# Reading a Binder Interface on a Peptidyl-Carrier Protein

## The target and its site

Our target is a peptidyl-carrier protein from a nonribosomal peptide synthetase of Actinomycetes. Such proteins hold a growing peptide on a flexible arm while neighbouring enzymes work on it.

Target sequence: MTDQSRADRTTVVAVVEEIWRDVLDVPSGYEDATFIELNGQSITAVLIVNRIEEELGVVVDIGELFEDPRLDQFIEHVARLSRESLADR

The binder is a 90-residue miniprotein, and it begins as this:

Starting design: SFYYNLSREELEDLAMIFLLVLPNGEVVLPRSARFSPELVEIAREVFKGFSPEEIQEIHREGQRLYREDREALLRYALEVAEEGRRRRRR

In silico complex, binder last:
């Protein structure tokens, strides 16, 4: 049940933060900015969810980014999805 | 409207797809997206009637409505679809 590569929360945080910062070109110290405040757009939203699926195996509904989250909110959402995915296996 | 035969779920999908049409008219989908090919084609055809600047304006309004009023978002998507169709018939 749990012998697949399972991302713990520390891994989820590190990977999602790296993707978010890279795709949105986030300067240091802007951890409180939201997706829209960082000039998030359709293409950046697609890039973010695609890379998360590729690197963590987690399918994220792109509408979550159009809800205009902060990074910490988005990380918590992805971490929750990661736990739920393992539970459904 | 011409698109009145869409189910609620199809209209919700269409409204989301409209947010994924780039200013150049191309549709960019998440890798795991399961949108109906027919809805994607509708979106592509609708947006042929709009300039890149108009597409950006549609995105701004659609994203705002997505956050603030999903029922208004669906009505807006129908209005965009009808306007795009009307412009192509000119």
């Amino acid at each position: 049940m749990t012998d697949q590569s399972r991302a713990d929360r520390t891994t989820v945080v590190a990977v999602v933060e790296e993707i978010w910062r890279d795709v949105l070109d986030v300067p240091s110290g802007y951890e409180d900015a939201t997706f829209i405040e960082l000039n998030g757009q359709s293409i950046t939203a697609v890039l973010i969810v695609n890379r998360i699926e590729e690197e963590l195996g987690v399918v994220v509904d792109i509408g979550e980014l159009f809800e205009d989250p902060r990074l910490d909110q988005f990380i918590e959402h992805v971490a929750r999805l990661s736990r739920e995915s393992l539970a459904d296996r | 409207s011409f698109y009145y035969n869409l189910s609620r779920e199809e209209l919700e999908d269409l409204a989301m797809i409209f947010l994924l049409v780039l200013p150049n008219g191309e549709v960019v989908l998440p890798r795991s997206a399961r949108f109906s090919p027919e809805l994607v084609e509708i979106a592509r055809e609708v947006f042929k009637g709009f300039s890149p600047e108009e597409i950006q304006e549609i995105h701004r309004e659609g994203q705002r409505l997505y956050r603030e009023d999903r029922e208004a978002l669906l009505r807006y998507a129908l209005e965009v679809a009808e306007e795009g169709r009307r412009r192509r018939r000119r």

No effect on binding described here comes from a laboratory test; structures and outcomes alike are computed by a prediction model.

Look first at the surface being gripped. The target offers a greasy strip, with Val46, Val49, Ile62 and Phe66, edged by polar Ser42 and Asn50 and by acidic Glu53, Glu67 and Asp68. In the starting design, binder helix 1 lays Met16, Leu19 and Leu20 against Phe66. A loop brings Val28, Pro30, Arg31 and Ser32 to the stretch from Val46 to Ile62. Helix 3 adds Gln63, Tyr66 and Arg67, and Arg70 of helix 4 forms a salt bridge with Glu67. This design is our first reference.

## Around Phe66 and Ser42

Q: Take three substitutions on binder helix 3: H59L, Q63W and Y66R. His59 sits loosely near target Ser42, Gln63 packs against Phe66, and Tyr66 covers Gly63, Phe66 and Glu67. Do they together weaken or strengthen the predicted grip on the target?

A: They are predicted to weaken it, so the reference stays. Trp63 still meets Phe66, but Arg66 keeps only Glu67, through a salt bridge. Losing the tyrosine's broad contact may be part of the cost, though the three changes cannot be separated.

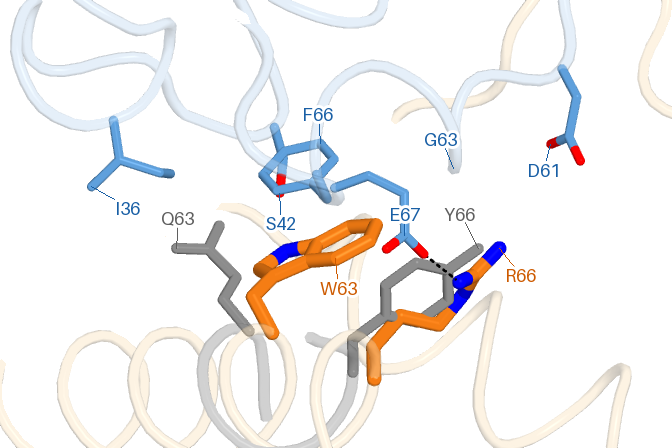
Close-up of Q63W and Y66R near target Phe66 and Glu67, with old side chains gray, new ones orange and target residues blue. In every panel, a dashed line is a polar contact in that particular model; only those that persist from model to model count as bonds in the text.

Q: Now L20F alone. Leu20, on binder helix 1, packs against target Phe66. Is predicted binding lower or higher afterwards?

A: Much lower, by prediction, and the reference is kept. Phe20 leaves Phe66 for Val46 and Ile62, while Val28 and Pro30 of the binder lose their contacts with Val46, Val49 and Ile62. The larger ring probably crowds out the loop.

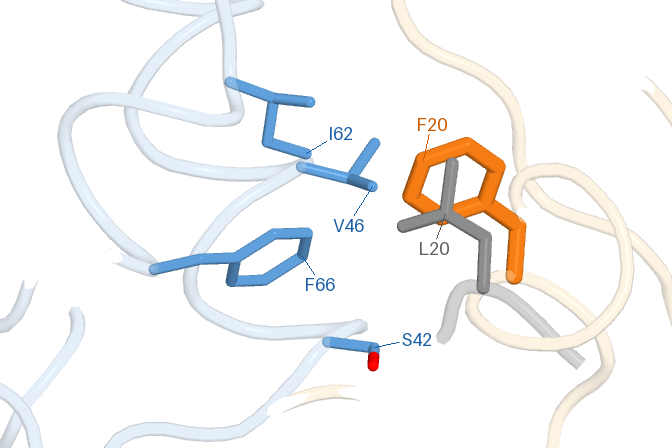
Close-up of L20F with target Ser42, Val46, Ile62 and Phe66.

Q: Consider R31H, Q63K and R70K together. In the binder, loop residue Arg31 makes a backbone hydrogen bond to target Asn50, Gln63 packs against Phe66, and Arg70 pairs with Glu67. How does this variant compare with the reference in predicted affinity?

A: It is predicted to outperform the reference, and becomes the new one. His31 keeps the backbone bond and also packs on Asn50; Lys63 still covers Phe66; Lys70 keeps the salt bridge. Some loop contacts disappear, including Ser32 with Glu53, so the contacts alone do not explain the gain, nor say which substitution brings it.

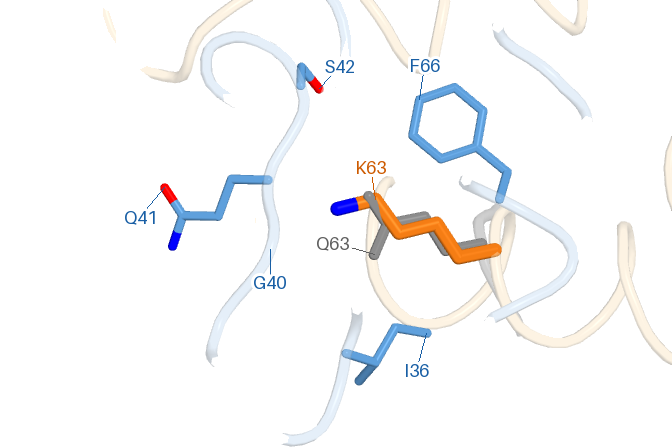
Close-up of Q63K with target Ile36, Gly40, Gln41, Ser42 and Phe66.

Q: From this new reference, suppose we introduce L29M, H31E and K63Y. Leu29 only grazes target Val46, His31 holds Asn50, and Lys63 lies on Phe66. Should we expect the binder to improve?

A: No, a decline is predicted, and the reference stands. Tyr63 gains hydrogen bonds to Ser42 and keeps Phe66, yet Glu31 retains only its backbone bond to Asn50. A negative charge in a loop near target Glu53 may be unwelcome, but the trio does not isolate it.

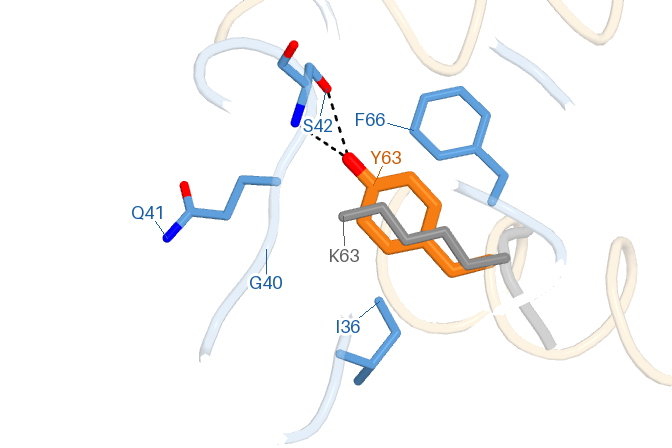
Close-up of K63Y with target Ile36, Gly40, Gln41, Ser42 and Phe66.

Q: Return to binder position 59 on helix 3, with H59Q by itself. His59 has only a loose contact with target Ser42. Is the predicted grip weaker or stronger?

A: Stronger, according to the model, and this design is carried forward as the reference. Gln59 now hydrogen-bonds to Ser42, and the neighbouring Lys63 does too. An uncharged polar side chain plausibly suits a serine.

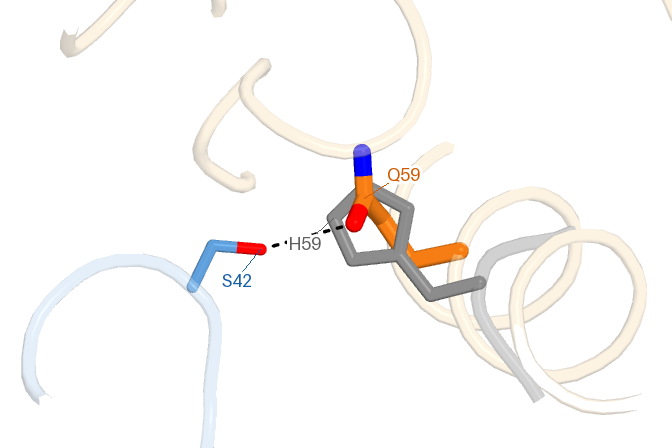
Close-up of H59Q with target Ser42.

Q: Next, Y66K alone. Tyr66 on binder helix 3 packs over target Gly63, Phe66 and Glu67. Is predicted binding lower or higher with lysine?

A: Far lower, so the reference does not change. Lys66 forms a salt bridge with Glu67, but contact with Phe66 is gone, and Lys70 loses its own bridge to Glu67. It seems a second positive charge merely competes for one acid while the aromatic cover is lost.

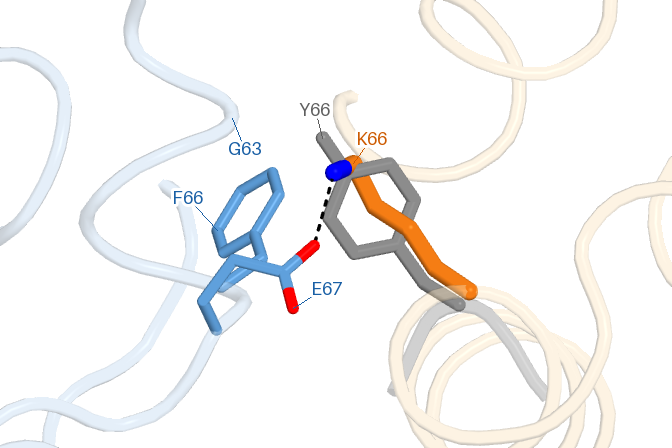
Close-up of Y66K with target Gly63, Phe66 and Glu67.

## Helix 1 and the loop beside it

Q: What of L20E? Leu20 on binder helix 1 rests on target Phe66. How does the variant compare with the reference in predicted affinity?

A: It is predicted to fall far short, and the reference remains. Glu20 still touches Phe66, so the contact survives on paper. The likely trouble is a charged side chain placed against a greasy surface.

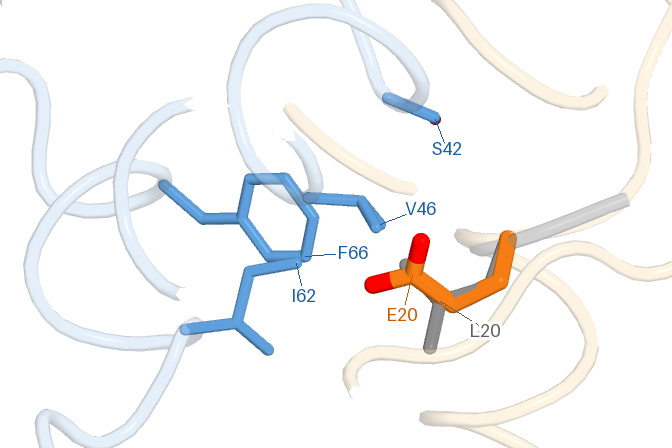
Close-up of L20E with target Ser42, Val46, Ile62 and Phe66.

Q: Suppose we make L19M, P30V and R67I. In the binder, Leu19 packs on Phe66 and bonds through its backbone to Ser42, Pro30 packs on Ile62, and Arg67 reaches Ile36, Glu67 and Asp68. Should we expect improvement?

A: No, a steep decline is predicted, and the reference holds. The model settles on no reliable placement, so there are no new contacts to read. Isoleucine cannot offer arginine's charge to the two acids, which may contribute.

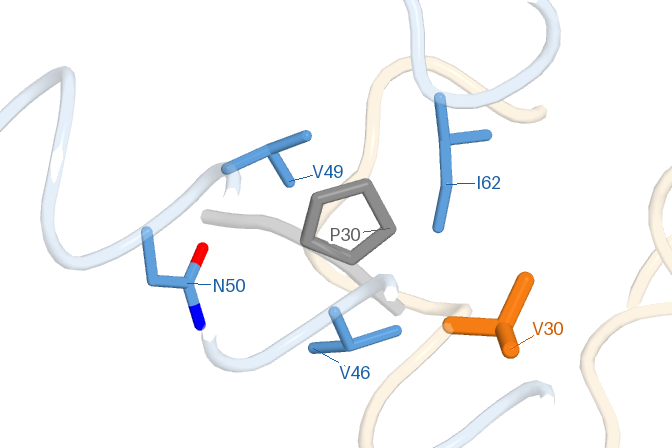
Close-up of P30V, laid onto the earlier design's pose, with target Val46, Val49, Asn50 and Ile62.

Q: Could a gentler change at binder position 20 behave differently? In L20V, a leucine packed on target Phe66 becomes a smaller valine. Does the predicted grip weaken or strengthen?

A: It weakens greatly, and the reference stays in place. Val20 touches both Ser42 and Phe66, so the listed contacts do not account for the loss. Perhaps the shorter side chain fills the space less well.

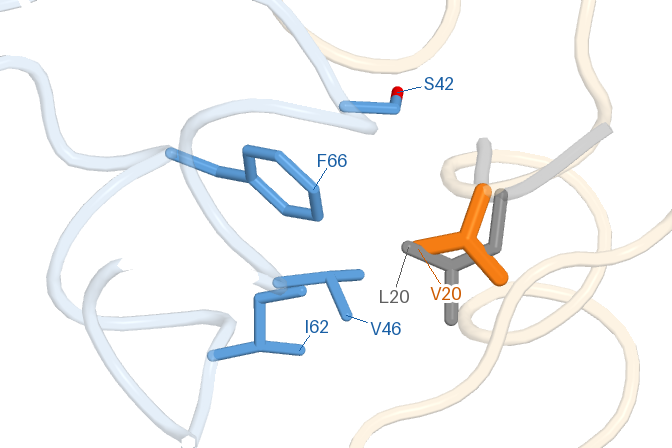
Close-up of L20V with target Ser42, Val46, Ile62 and Phe66.

Q: Here are L20T, P30V and Q59E together. Leu20 covers target Phe66, Pro30 covers Ile62, and Gln59 hydrogen-bonds to Ser42. Is predicted binding lower or higher?

A: Much lower, and the reference is retained. With no dependable pose, the new contacts are unknown. Threonine is more polar than leucine and may suit Phe66 poorly, but the blame cannot be divided.

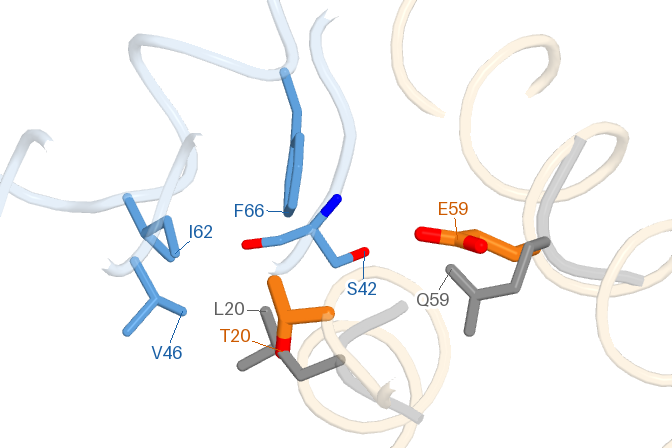
Close-up of L20T and Q59E, laid onto the earlier design's pose, with target Ser42, Val46, Ile62 and Phe66.

Q: Try L19K, L20T and P30L. The two helix 1 leucines of the binder both pack on target Phe66, Leu19 adding a backbone bond to Ser42, and Pro30 meets Ile62. How does this variant compare with the reference?

A: Its predicted affinity falls far below, leaving the reference as it was. Again the model is unsure where the binder sits. Two greasy side chains facing Phe66 have become polar or charged, a plausible cause of the loss.

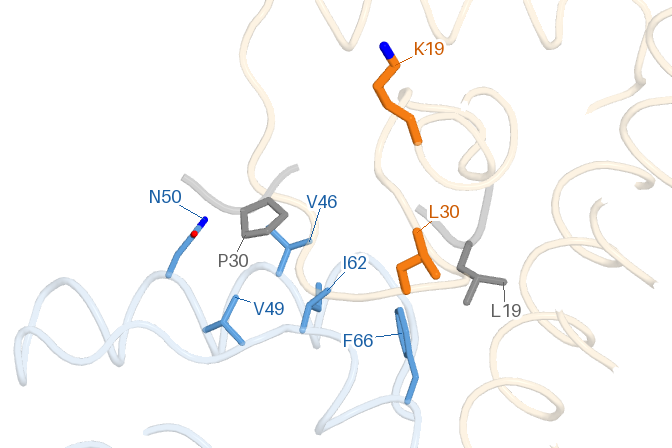
Close-up of P30L and L19K, laid onto the earlier design's pose, with target Val46, Val49, Asn50, Ile62 and Phe66.

Q: Turn to the binder's loop and S32E. Ser32 lies lightly against target Glu53 and Val59. Should we expect this single substitution to help?

A: No, a large decline is predicted, and the reference is unchanged. Glu32 packs on both residues more fully, but it brings a negative charge close to Glu53. Repulsion between like charges is the natural suspect.

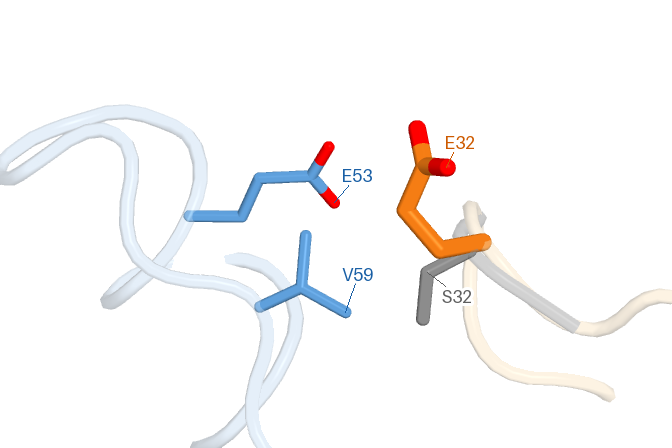
Close-up of S32E with target Glu53 and Val59.

## Helices and loop together

Q: Now L20H, P30Q and K70G, spread over helix 1, the loop and helix 4 of the binder. Leu20 meets target Phe66, Pro30 meets Ile62, and Lys70 pairs with Glu67. Does the predicted grip weaken or strengthen?

A: It weakens severely, so the reference carries on. No trustworthy pose emerges. Glycine has no side chain with which to keep the salt bridge, and two greasy contacts have turned polar; any of these could matter.

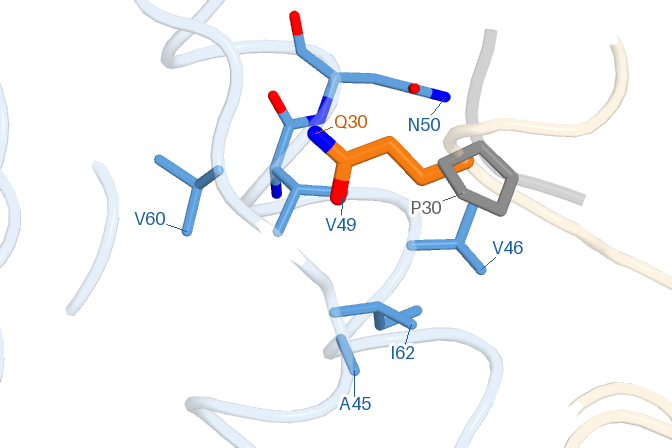
Close-up of P30Q, laid onto the earlier design's pose, with target Ala45, Val46, Val49, Asn50, Val60 and Ile62.

Q: Consider M16Y, L19A and Y66T. All three binder residues pack on target Phe66; Leu19 also bonds to Ser42 through its backbone, and Tyr66 reaches Gly63 and Glu67. Is predicted binding lower or higher?

A: Far lower, and the reference survives. The new placement is too uncertain to interpret. Alanine and threonine are both smaller than what they replace, so Phe66 is probably less well covered.

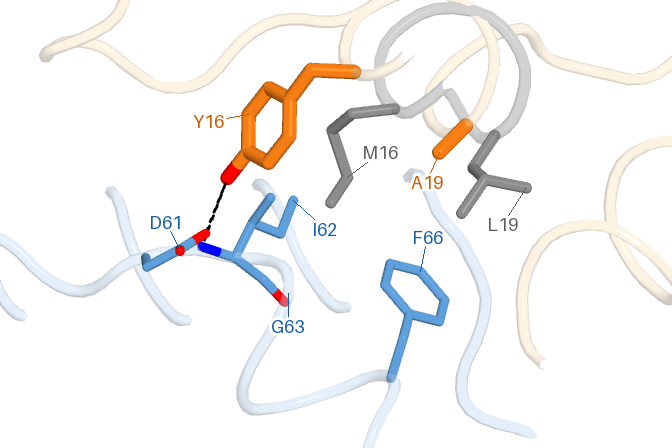
Close-up of M16Y and L19A with target Asp61, Ile62, Gly63 and Phe66.

Q: How does M16I, H31S and Y66Q compare with the reference? Met16 and Tyr66 of the binder pack on target Phe66, Tyr66 also touching Gly63 and Glu67, while His31 holds Asn50.

A: It is predicted to fall far short, and the reference is kept. The model commits to no clear arrangement. Glutamine lacks tyrosine's aromatic ring, which may matter beside Phe66, but three changes arrive at once.

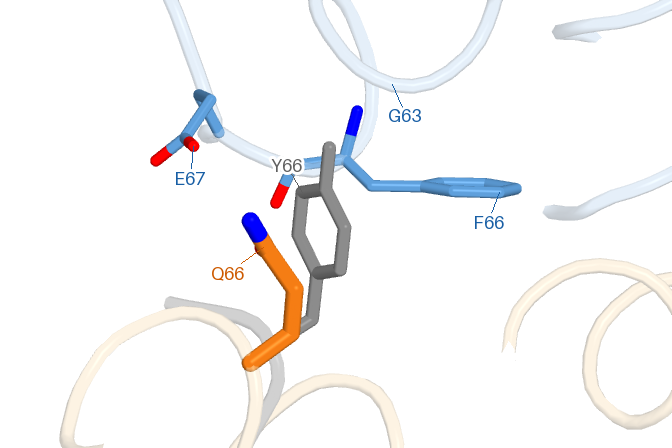
Close-up of Y66Q, laid onto the earlier design's pose, with target Gly63, Phe66 and Glu67.

Q: If we introduce L19F, V28L and L29F, should we expect a better binder? Leu19 packs on target Phe66 and bonds to Ser42 by its backbone, Val28 packs on Val46, and Leu29 just reaches Val46.

A: No, a marked decline is predicted, with the reference intact. These side chains all stay greasy but grow or change shape, so fit rather than polarity may be at fault. The uncertain pose prevents a firmer reading.

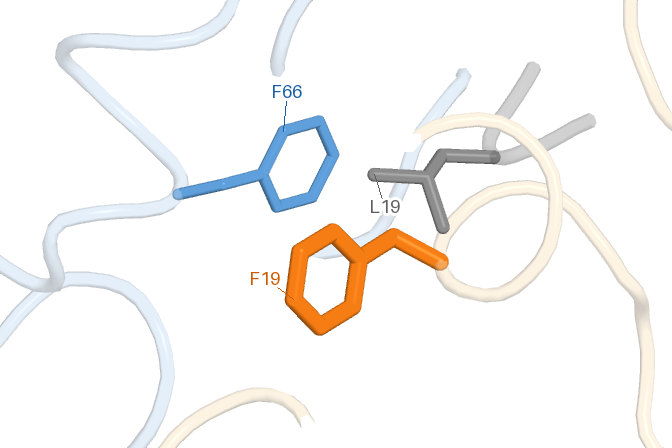
Close-up of L19F with target Phe66.

Q: L22I, L29I and R67Q come next. In the binder, Leu22 grazes target Ile43, Leu29 grazes Val46, and Arg67 packs on Ile36, Glu67 and Asp68. Is the predicted grip weaker or stronger?

A: Much weaker, and the reference persists. No new contact can be read with confidence. Glutamine lacks arginine's positive charge, a likely handicap beside two acids, though the leucine changes may share in the loss.

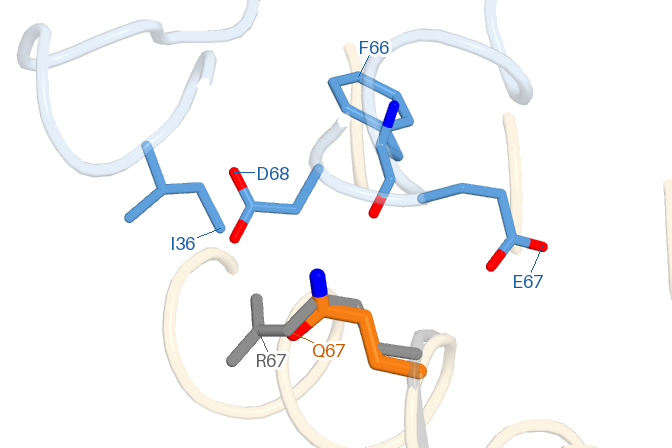
Close-up of R67Q, laid onto the earlier design's pose, with target Ile36, Phe66, Glu67 and Asp68.

Q: What does H31S do alone? His31, in the binder's loop, packs on target Asn50 and bonds to it through its backbone. Is predicted binding lower or higher?

A: Neither; it is essentially the same, and the reference is not replaced. Ser31 keeps the backbone bond and adds a hydrogen bond to Asn50, while Pro30 gains contact with Val46. One polar contact seems to stand in for another.

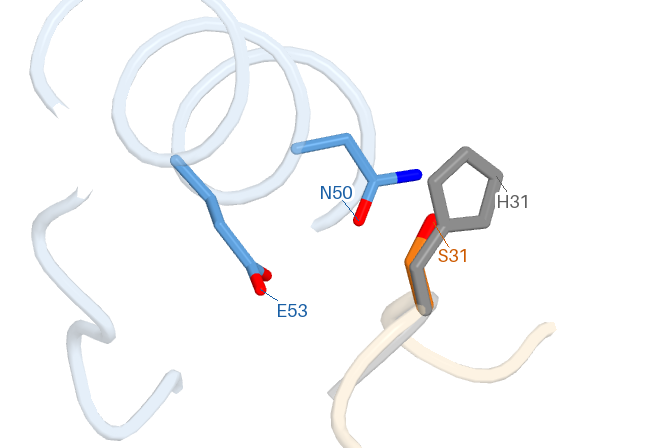
Close-up of H31S with target Asn50 and Glu53.

Q: Finally, L19I, V28S and K63Y. Leu19 packs on target Phe66 and bonds to Ser42 by its backbone, Val28 covers Val46, and Lys63 touches both Ser42 and Phe66. How does the variant compare with the reference?

A: It is predicted to do far worse, so the reference stands. The pose is unreliable. Serine is small and polar where valine met a greasy partner, one possible cause among three.

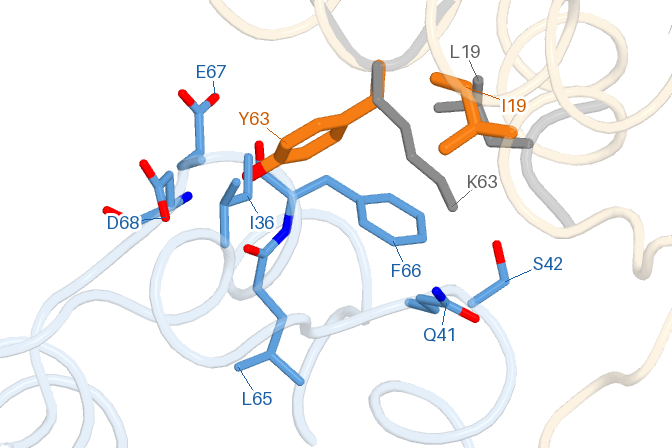
Close-up of K63Y and L19I, laid onto the earlier design's pose, with target Ile36, Gln41, Ser42, Leu65, Phe66, Glu67 and Asp68.

## The whole interface

The best design is therefore the one carrying R31H, H59Q, Q63K and R70K. It is predicted to bind far better than the starting design, with a confident modelled interface.

Final design: SFYYNLSREELEDLAMIFLLVLPNGEVVLPHSARFSPELVEIAREVFKGFSPEEIQEIQREGKRLYREDKEALLRYALEVAEEGRRRRRR

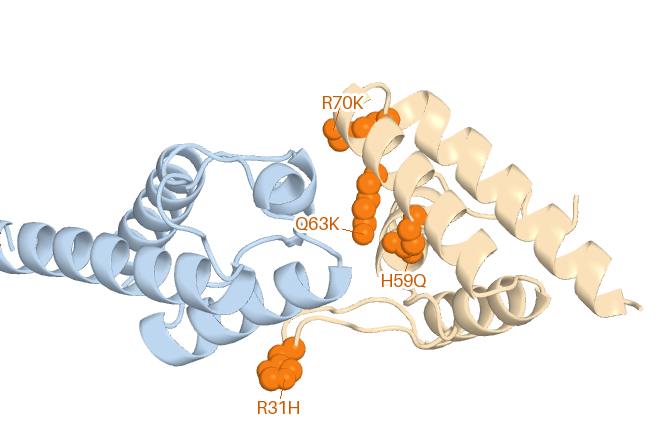
The whole final complex, target pale blue and binder pale orange, with the side chains that differ from the start as orange spheres.

## What this target wants from a binder

The predictions favor a greasy helix 1 against target Phe66. Leucine at binder position 20 has the clearest support: phenylalanine, valine and glutamate each fail there alone. Met16 and Leu19 look worth keeping, but their replacements were tried only in company. The same caution covers Val28 and Pro30, which meet Val46 and Ile62.

On helix 3, the predictions favor tyrosine at position 66, since lysine alone costs a great deal despite its salt bridge. Glutamine at 59 suits Ser42. Lysine at 63 and at 70 belongs to a successful group, without separate proof, and keeping a positive charge at 67 beside Glu67 and Asp68 is reasonable but likewise not isolated.

In the loop, position 31 tolerates histidine or serine next to Asn50. What to avoid most clearly is a negative charge at position 32, near target Glu53, or at position 20, against Phe66.